# Supplementary Note: Substitutions in a Nanobody Directed at Acyl Carrier Protein

The target is acyl carrier protein from Paraburkholderia, possibly a single domain of it, and the binder is a nanobody. Each chain is numbered sequentially from its first residue.

Target sequence: MQTNIEERVKKIIAEKMDIPATGISNGASLVADIGCDSLDLLELVMDVEDEFGLEISDEGAEKLQTVQQVIDYVMAEVAA

Starting binder sequence: EVQLVESGGGLVQAGGSLRLSCVASGISASIDNMAWYRQPPGNERDWVATIIPDYTNYADSVKGRFTVSRDNAKNTLYLQMNSLEPEDTATYYCWDIKNLIWGQGTLVTVSS

Predicted starting complex, target first:
Amino acid sequence: MQTNIEERVKKIIAEKMDIPATGISNGASLVADIGCDSLDLLELVMDVEDEFGLEISDEGAEKLQTVQQVIDYVMAEVAA
Amino acid sequence: EVQLVESGGGLVQAGGSLRLSCVASGISASIDNMAWYRQPPGNERDWVATIIPDYTNYADSVKGRFTVSRDNAKNTLYLQMNSLEPEDTATYYCWDIKNLIWGQGTLVTVSS
């Protein structure tokens, strides 16, 4: 199950940013390494919410800064 | 409100070991979904390890040397750091995944 969530999160990022999913490091910064701007981050959060049936507050979304943080948050919420 | 306090940092020689602790306190405090990060001097915070029910993962740079664990009775998260290298020098933070809360940090300095 963990591999599925990690893979699905990376696929969302890859499609949004038009980059290969295999090139996305778990520790990568969404802004500094992946290159997301403010609109990219908003859309990424919305895509993650839709994919996993979650709600992420605006304040919470600002604290998810790396690929691994997004994966961890989804895993923690889905595993509930 | 949940609060996280790290401890156990200090000065250690290369090749040495340290165990860091992160105590969670407050209403609804939990250590079920936690991570460790570190911030080397003058750099950004880097992911170190994650521990969630049925999921544990480590950054490649620490895999095999660091072990994350928890003691639910004490509401305490641990990071056992072995075979320390100067590159491990950083302020170490625990991170509450679901509540999105950082701890205060504990400094680890590894001298050569």

Structures and changes in binding alike are computed by a model that scores predicted interfaces; none is measured.

## 1. N33->Q, T50->Q and I52->L

With N33->Q in CDR1 and T50->Q and I52->L in CDR2 applied to the starting binder, binding to the target is presumably much reduced, and the baseline stays as it is. In the baseline, N33 packs against target A76, T50 hydrogen-bonds to target D72, and I52 also rests on D72. With all three changed, the model no longer places the binder confidently. Glutamine is bulkier than either residue it replaces, which may crowd the contact, but the three effects cannot be separated.

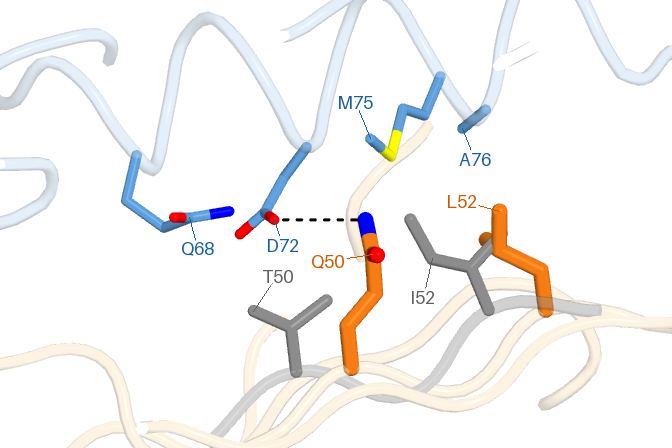
Close-up of I52->L and T50->Q near target residues Q68, D72, M75 and A76, with the old side chains gray, the new ones orange and the target blue. Dashes in these pictures mark polar contacts in a single prediction; the text counts only contacts that most of the models share.

## 2. D54->W, Y55->G and I97->L

If the binder undergoes D54->W and Y55->G in CDR2 together with I97->L in CDR3, its complex with the target is predicted to form far less readily. The baseline is kept. Its Y55 packs on target Q2 and M75 and hydrogen-bonds to Q68, I97 packs on D72, and D54 only grazes Q2. No reliable interface remains in the model. Glycine has no side chain with which to replace the tyrosine's contacts, a likely contributor, though the other two substitutions may matter as well.

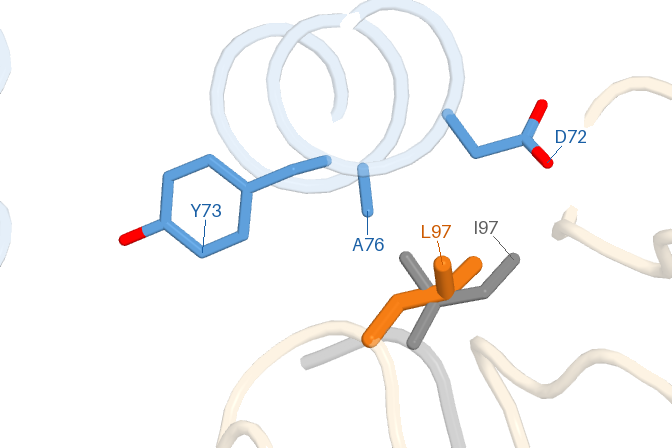
Close-up of I97->L in CDR3, with target residues D72, Y73 and A76.

## 3. Y55->D

Predicted binding after Y55->D, a single substitution in CDR2, is weaker, so Y55 stays in the baseline. Aspartate still touches target Q2, but the packing on M75 and the hydrogen bond to Q68 are gone. Neighboring I52 shifts its contact from D72 to M75. The probable reason is that a small, charged side chain is a poor substitute for a large aromatic one beside the nonpolar M75.

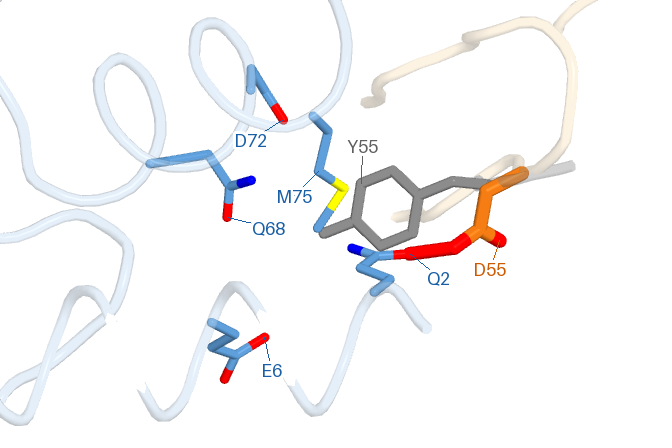
Close-up of Y55->D, with target residues Q2, E6, Q68, D72 and M75.

## 4. T50->K

Carrying T50->K in CDR2, the binder is probably a stronger binder than the running best, and K50 enters the baseline. T50 offers D72 a hydrogen bond; K50 keeps the packing there and forms a salt bridge instead. Elsewhere, I52 moves from D72 to M75, W95 gains packing on Q69, and K98 gains a salt bridge with E77, while Y37 loses its contact with Q69 and Y55 its hydrogen bond to Q68. The gain plausibly comes from placing a positive charge against the acidic D72.

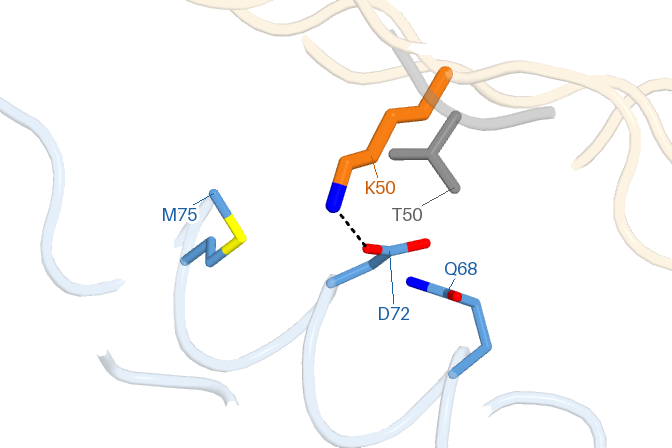
Close-up of T50->K, with target residues Q68, D72 and M75.

## 5. S28->G, I52->L and Y55->V

Once S28->G in CDR1 and I52->L and Y55->V in CDR2 are introduced, the binder is predicted to become a tighter binder. All three join the baseline. Residue 28 has no steady target contact before or after. L52 packs on target M75 just as I52 does, whereas V55 gives up the tyrosine's packing on M75 and only brushes Q2. The listed contacts therefore do not explain the improvement, and it cannot be assigned to any one of the three.

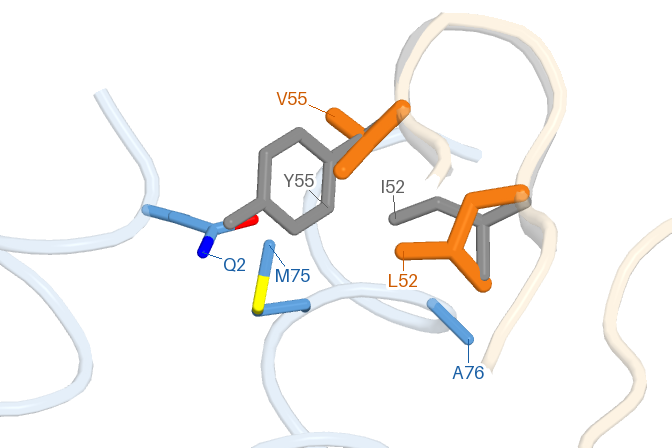
Close-up of I52->L and Y55->V, with target residues Q2, M75 and A76.

## 6. N57->L, I97->V and L100->F

With N57->L in CDR2 and I97->V and L100->F in CDR3 applied, binding to the target is presumably much reduced, and the baseline is unchanged. There, L100 packs among target G60, K63, L64 and Y73, I97 packs on D72, and N57 has no steady contact. The combined design loses any dependable placement. Phenylalanine is larger and more rigid than leucine and may not fit the space L100 fills, but the test does not isolate it.

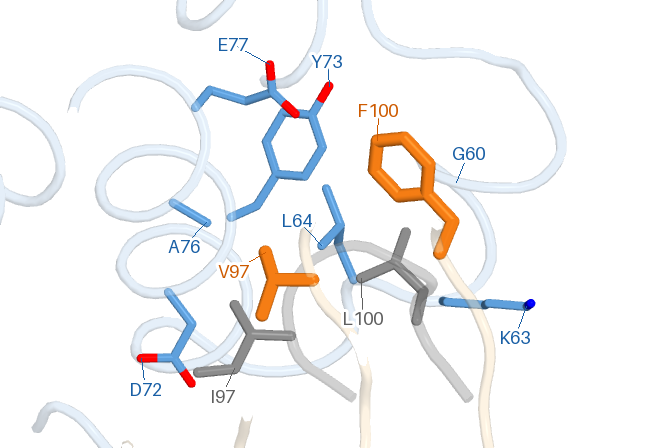
Close-up of L100->F and I97->V, with target residues G60, K63, L64, D72, Y73, A76 and E77.

## 7. K98->N

If the binder undergoes K98->N in CDR3, its complex with the target is predicted to form far less readily, and K98 is retained. K98 packs on target A76 and makes a salt bridge with E77; N98 keeps only a hydrogen bond to E77. I97 gains packing on A76 and the backbone of L100 gains a hydrogen bond to K63, yet these do not compensate. Asparagine is shorter and uncharged, so the lost charge pairing is the likely cause.

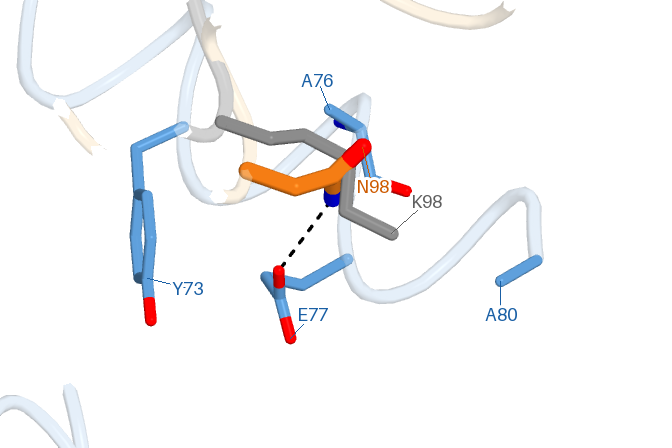
Close-up of K98->N, with target residues Y73, A76, E77 and A80.

## 8. L52->Y, I97->E and L100->H

Predicted binding after L52->Y in CDR2 and I97->E and L100->H in CDR3 is much weaker, and none of the three is adopted. The baseline has L52 on target M75, I97 on D72, and L100 among G60, K63, L64 and Y73. The model finds no trustworthy arrangement for the new combination. I97->E sets a negative charge where the baseline residue meets the acidic D72, a probable source of repulsion, although the other changes could be equally harmful.

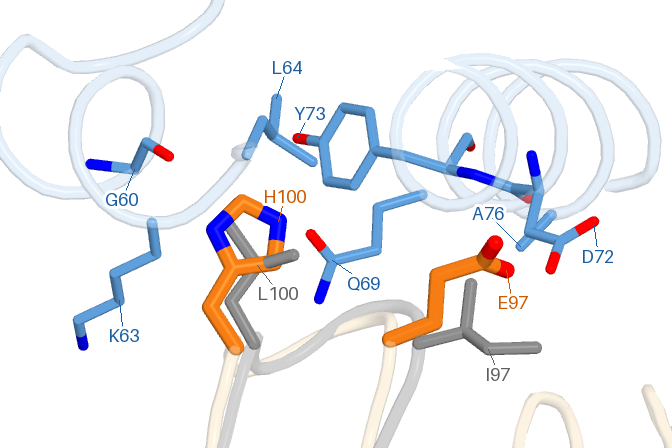
Close-up of L100->H and I97->E laid onto the earlier design's pose, with target residues G60, K63, L64, Q69, D72, Y73 and A76.

## 9. V55->T

Carrying V55->T in CDR2, the binder is probably a weaker binder than the running best, so V55 remains. The two side chains are close in size, but threonine is more polar. V55 makes only a marginal contact with target Q2, and T55 makes no steady contact at all. So small a difference does not fully account for the result.

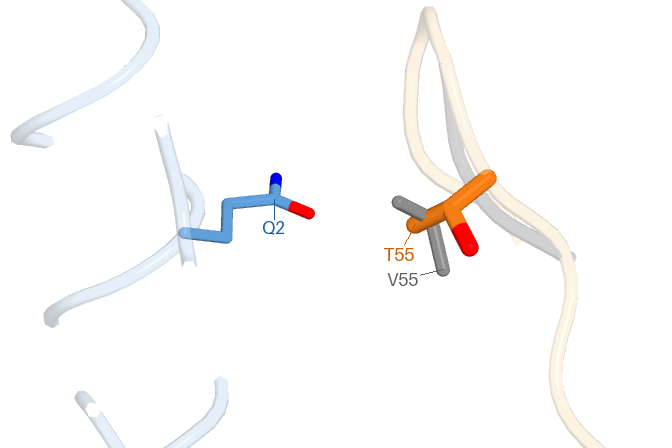
Close-up of V55->T, with target residue Q2.

## 10. I97->V, K98->R and N99->K

Once I97->V, K98->R and N99->K are introduced, all in CDR3, the binder is predicted to become a tighter binder, and the three substitutions are carried forward. V97 still packs on target D72, and R98 preserves both the packing on A76 and the salt bridge with E77. K99, like N99, has no steady contact. V55 now packs on M75. The swaps conserve the character of the two contacting residues, which probably lets the interface persist, but which of them brings the gain is unresolved.

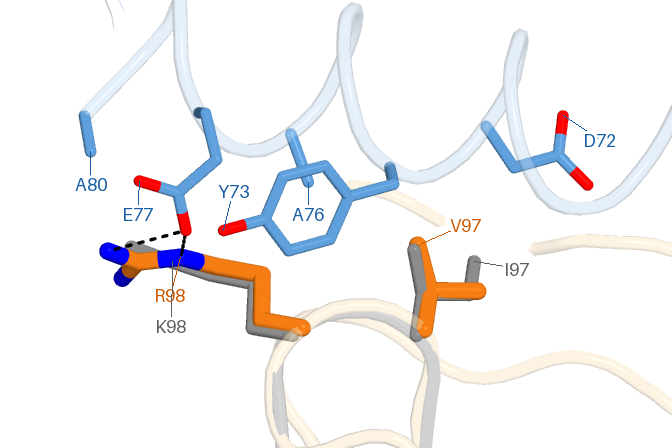
Close-up of K98->R and I97->V, with target residues D72, Y73, A76, E77 and A80.

## 11. W95->S

With W95->S applied in CDR3, binding to the target is presumably much reduced, and W95 stays. In the baseline this tryptophan packs on target Q69. After the substitution the model cannot settle on an interface. Only one residue changes here, so the loss follows from it: serine is far too small to replace the broad aromatic surface, which is the likely explanation.

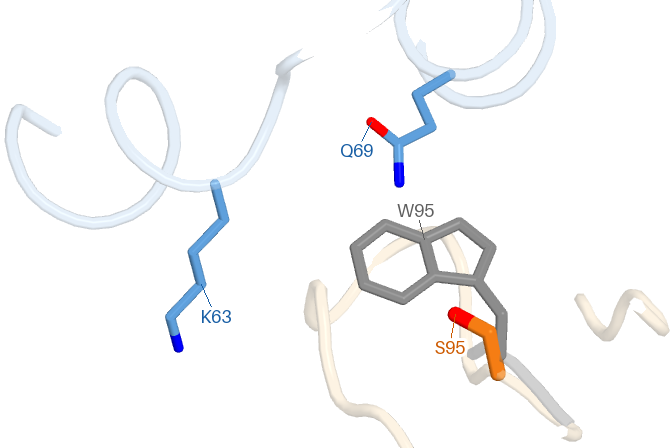
Close-up of W95->S laid onto the earlier design's pose, with target residues K63 and Q69.

## 12. N57->I, R98->I and L100->N

If the binder undergoes N57->I in CDR2 and R98->I and L100->N in CDR3, its complex with the target is predicted to form far less readily. The baseline stands. R98 there pairs with target E77 and packs on A76, L100 packs on G60, K63, L64 and Y73, and N57 is without steady contact. The predicted complex loses its definition. Isoleucine cannot form the salt bridge and asparagine is more polar than leucine; either could contribute.

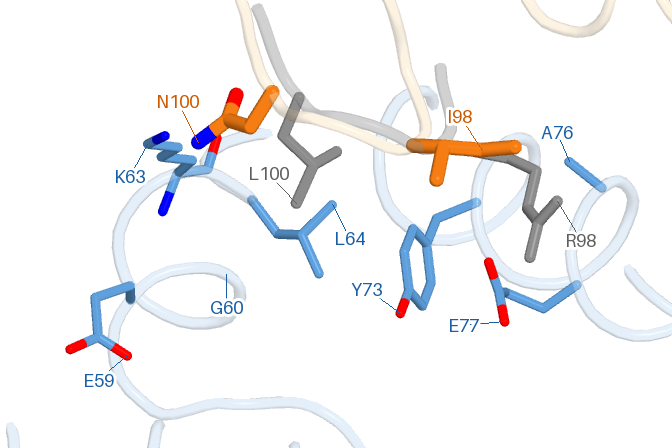
Close-up of R98->I and L100->N laid onto the earlier design's pose, with target residues E59, G60, K63, L64, Y73, A76 and E77.

## 13. V55->I, N57->K and R98->N

Predicted binding after V55->I and N57->K in CDR2 and R98->N in CDR3 is much weaker, and the baseline is not altered. V55 packs on target M75, R98 packs on A76 and forms the salt bridge with E77, and N57 has no steady contact. No firm binding mode emerges. Asparagine lacks the positive charge that meets E77, a reasonable suspect, though the CDR2 changes are not ruled out.

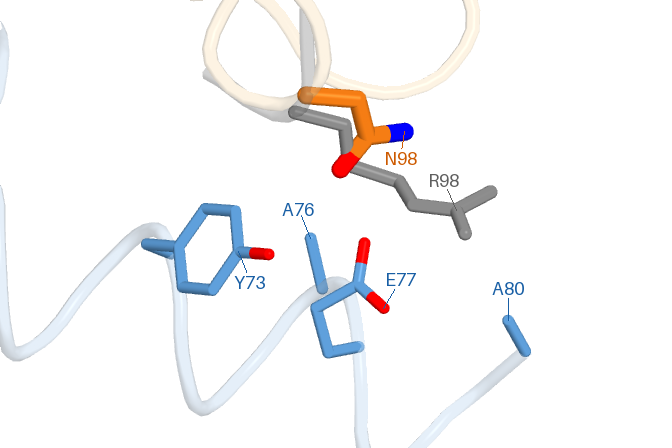
Close-up of R98->N laid onto the earlier design's pose, with target residues Y73, A76, E77 and A80.

## 14. K50->L, N57->D and R98->K

Carrying K50->L and N57->D in CDR2 and R98->K in CDR3, the binder is probably a weaker binder than the running best, and all three are left out. The interface remains modelled. L50 packs on target D72 but has no salt bridge with it, while K98 keeps the one with E77 and packs on both A76 and E77. D57 has no steady contact, and L52 gains packing on A76. The missing charge pair at D72 is the most visible loss, and perhaps the reason.

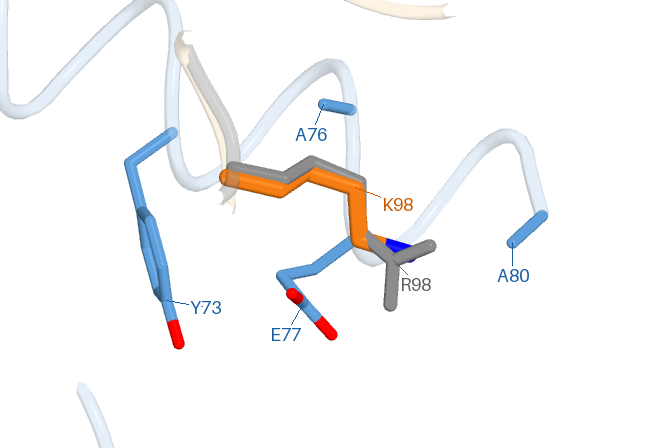
Close-up of R98->K, with target residues Y73, A76, E77 and A80.

## 15. L52->V, R98->G and L100->M

Once L52->V in CDR2 and R98->G and L100->M in CDR3 are introduced, the binder is predicted to become a far weaker binder. The baseline persists, with L52 on target M75, R98 on A76 and E77, and L100 on G60, K63, L64 and Y73. The variant has no credible predicted interface. Glycine removes the charged side chain facing E77, which probably hurts, while the shares of the two milder, nonpolar swaps are unknown.

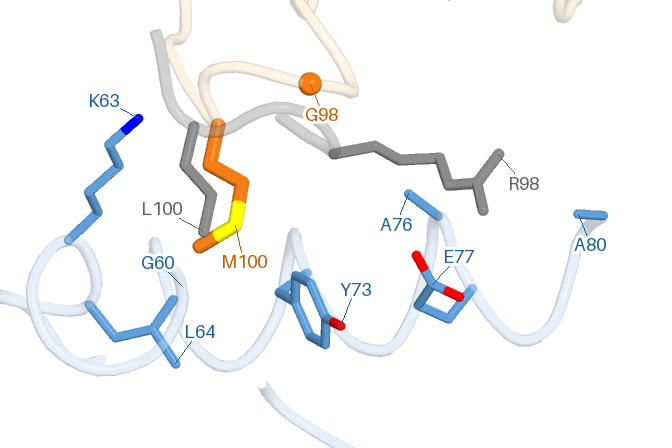
Close-up of L100->M and R98->G, with target residues G60, K63, L64, Y73, A76, E77 and A80.

## 16. L52->S, R98->Q and L100->S

With L52->S in CDR2 and R98->Q and L100->S in CDR3 applied, binding to the target is presumably much reduced, and the baseline holds. Two leucines, one on target M75 and the other among G60, K63, L64 and Y73, become small polar serines, and the arginine paired with E77 becomes neutral. The model loses the interface. Less nonpolar surface and a missing charge are together a likely cause, with no way to rank them.

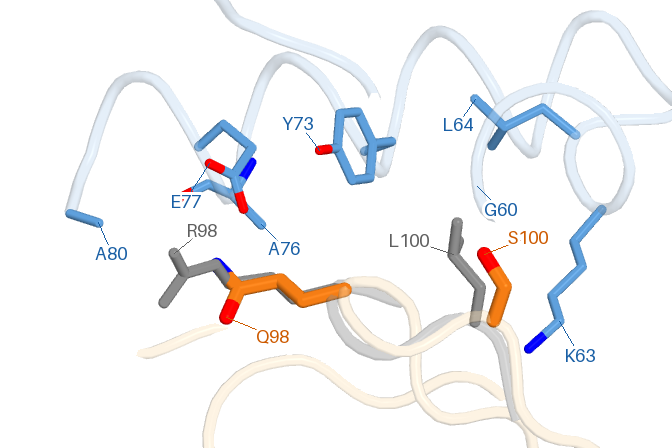
Close-up of L100->S and R98->Q laid onto the earlier design's pose, with target residues G60, K63, L64, Y73, A76, E77 and A80.

## 17. N33->G, N57->S and L100->S

If the binder undergoes N33->G in CDR1, N57->S in CDR2 and L100->S in CDR3, its complex with the target is predicted to form far less readily, and the baseline again remains. N33 packs on target A76, L100 packs on G60, K63, L64 and Y73, and N57 has no steady contact. The binder's position becomes uncertain in the model. Both contacting residues shrink, so lost packing is a plausible reason, but no single substitution can be blamed.

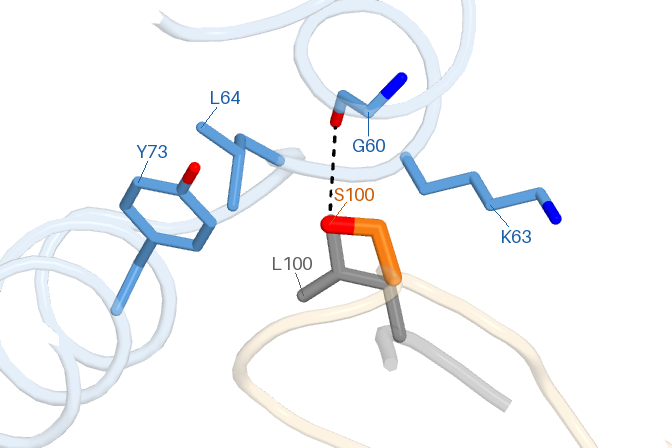
Close-up of L100->S, with target residues G60, K63, L64 and Y73.

## Final design

The best design is the one reached with I97->V, K98->R and N99->K. It also carries S28->G, T50->K, I52->L and Y55->V, and its predicted binding is far stronger than that of the starting binder.

Final binder sequence: EVQLVESGGGLVQAGGSLRLSCVASGIGASIDNMAWYRQPPGNERDWVAKILPDVTNYADSVKGRFTVSRDNAKNTLYLQMNSLEPEDTATYYCWDVRKLIWGQGTLVTVSS

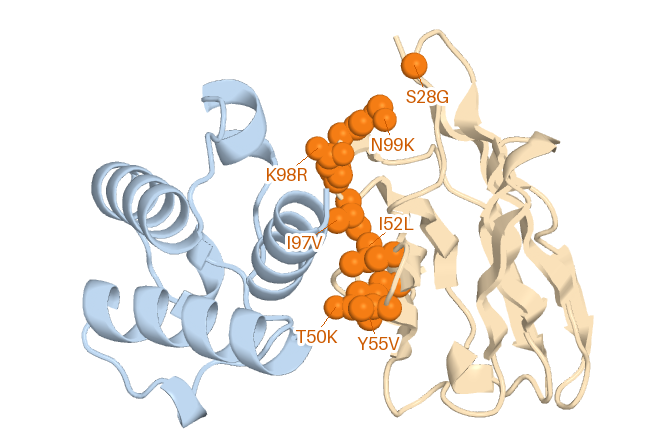
The whole final complex, with the target pale blue, the binder pale orange and the side chains that differ from the start shown as orange spheres.

## What this target wants from a binder

The predictions favor a binder that pairs positive charges with the acidic residues of the target's helix and surrounds them with well-fitted nonpolar contacts. Position 50 favors lysine, facing D72: the gain from threonine is isolated, and leucine in its place accompanies a loss. Position 98 favors a long, positively charged side chain facing E77. Asparagine alone is strongly unfavorable there, and every combination with a neutral residue at 98 fares much worse. Arginine arrives in an improving group, but its advantage over lysine is not isolated.

Position 95 calls for tryptophan over Q69; serine alone is very damaging. At position 100, leucine sits among G60, K63, L64 and Y73, and every group that replaces it fares much worse, though it is never changed alone. Position 52 appears to suit leucine against M75, and position 97 a nonpolar residue such as valine against D72, both with the same reservation. At position 55, valine belongs to the best design, while aspartate in place of tyrosine and threonine in place of valine each weaken predicted binding. N33 packs on A76, and both groups that change it do much worse.

What to avoid, then, is losing the positive charges at 50 and 98, trimming W95, and placing acidic or small polar side chains in the nonpolar contacts. Changes at position 57, which has no steady contact, never accompany a gain, but its own effect remains unknown.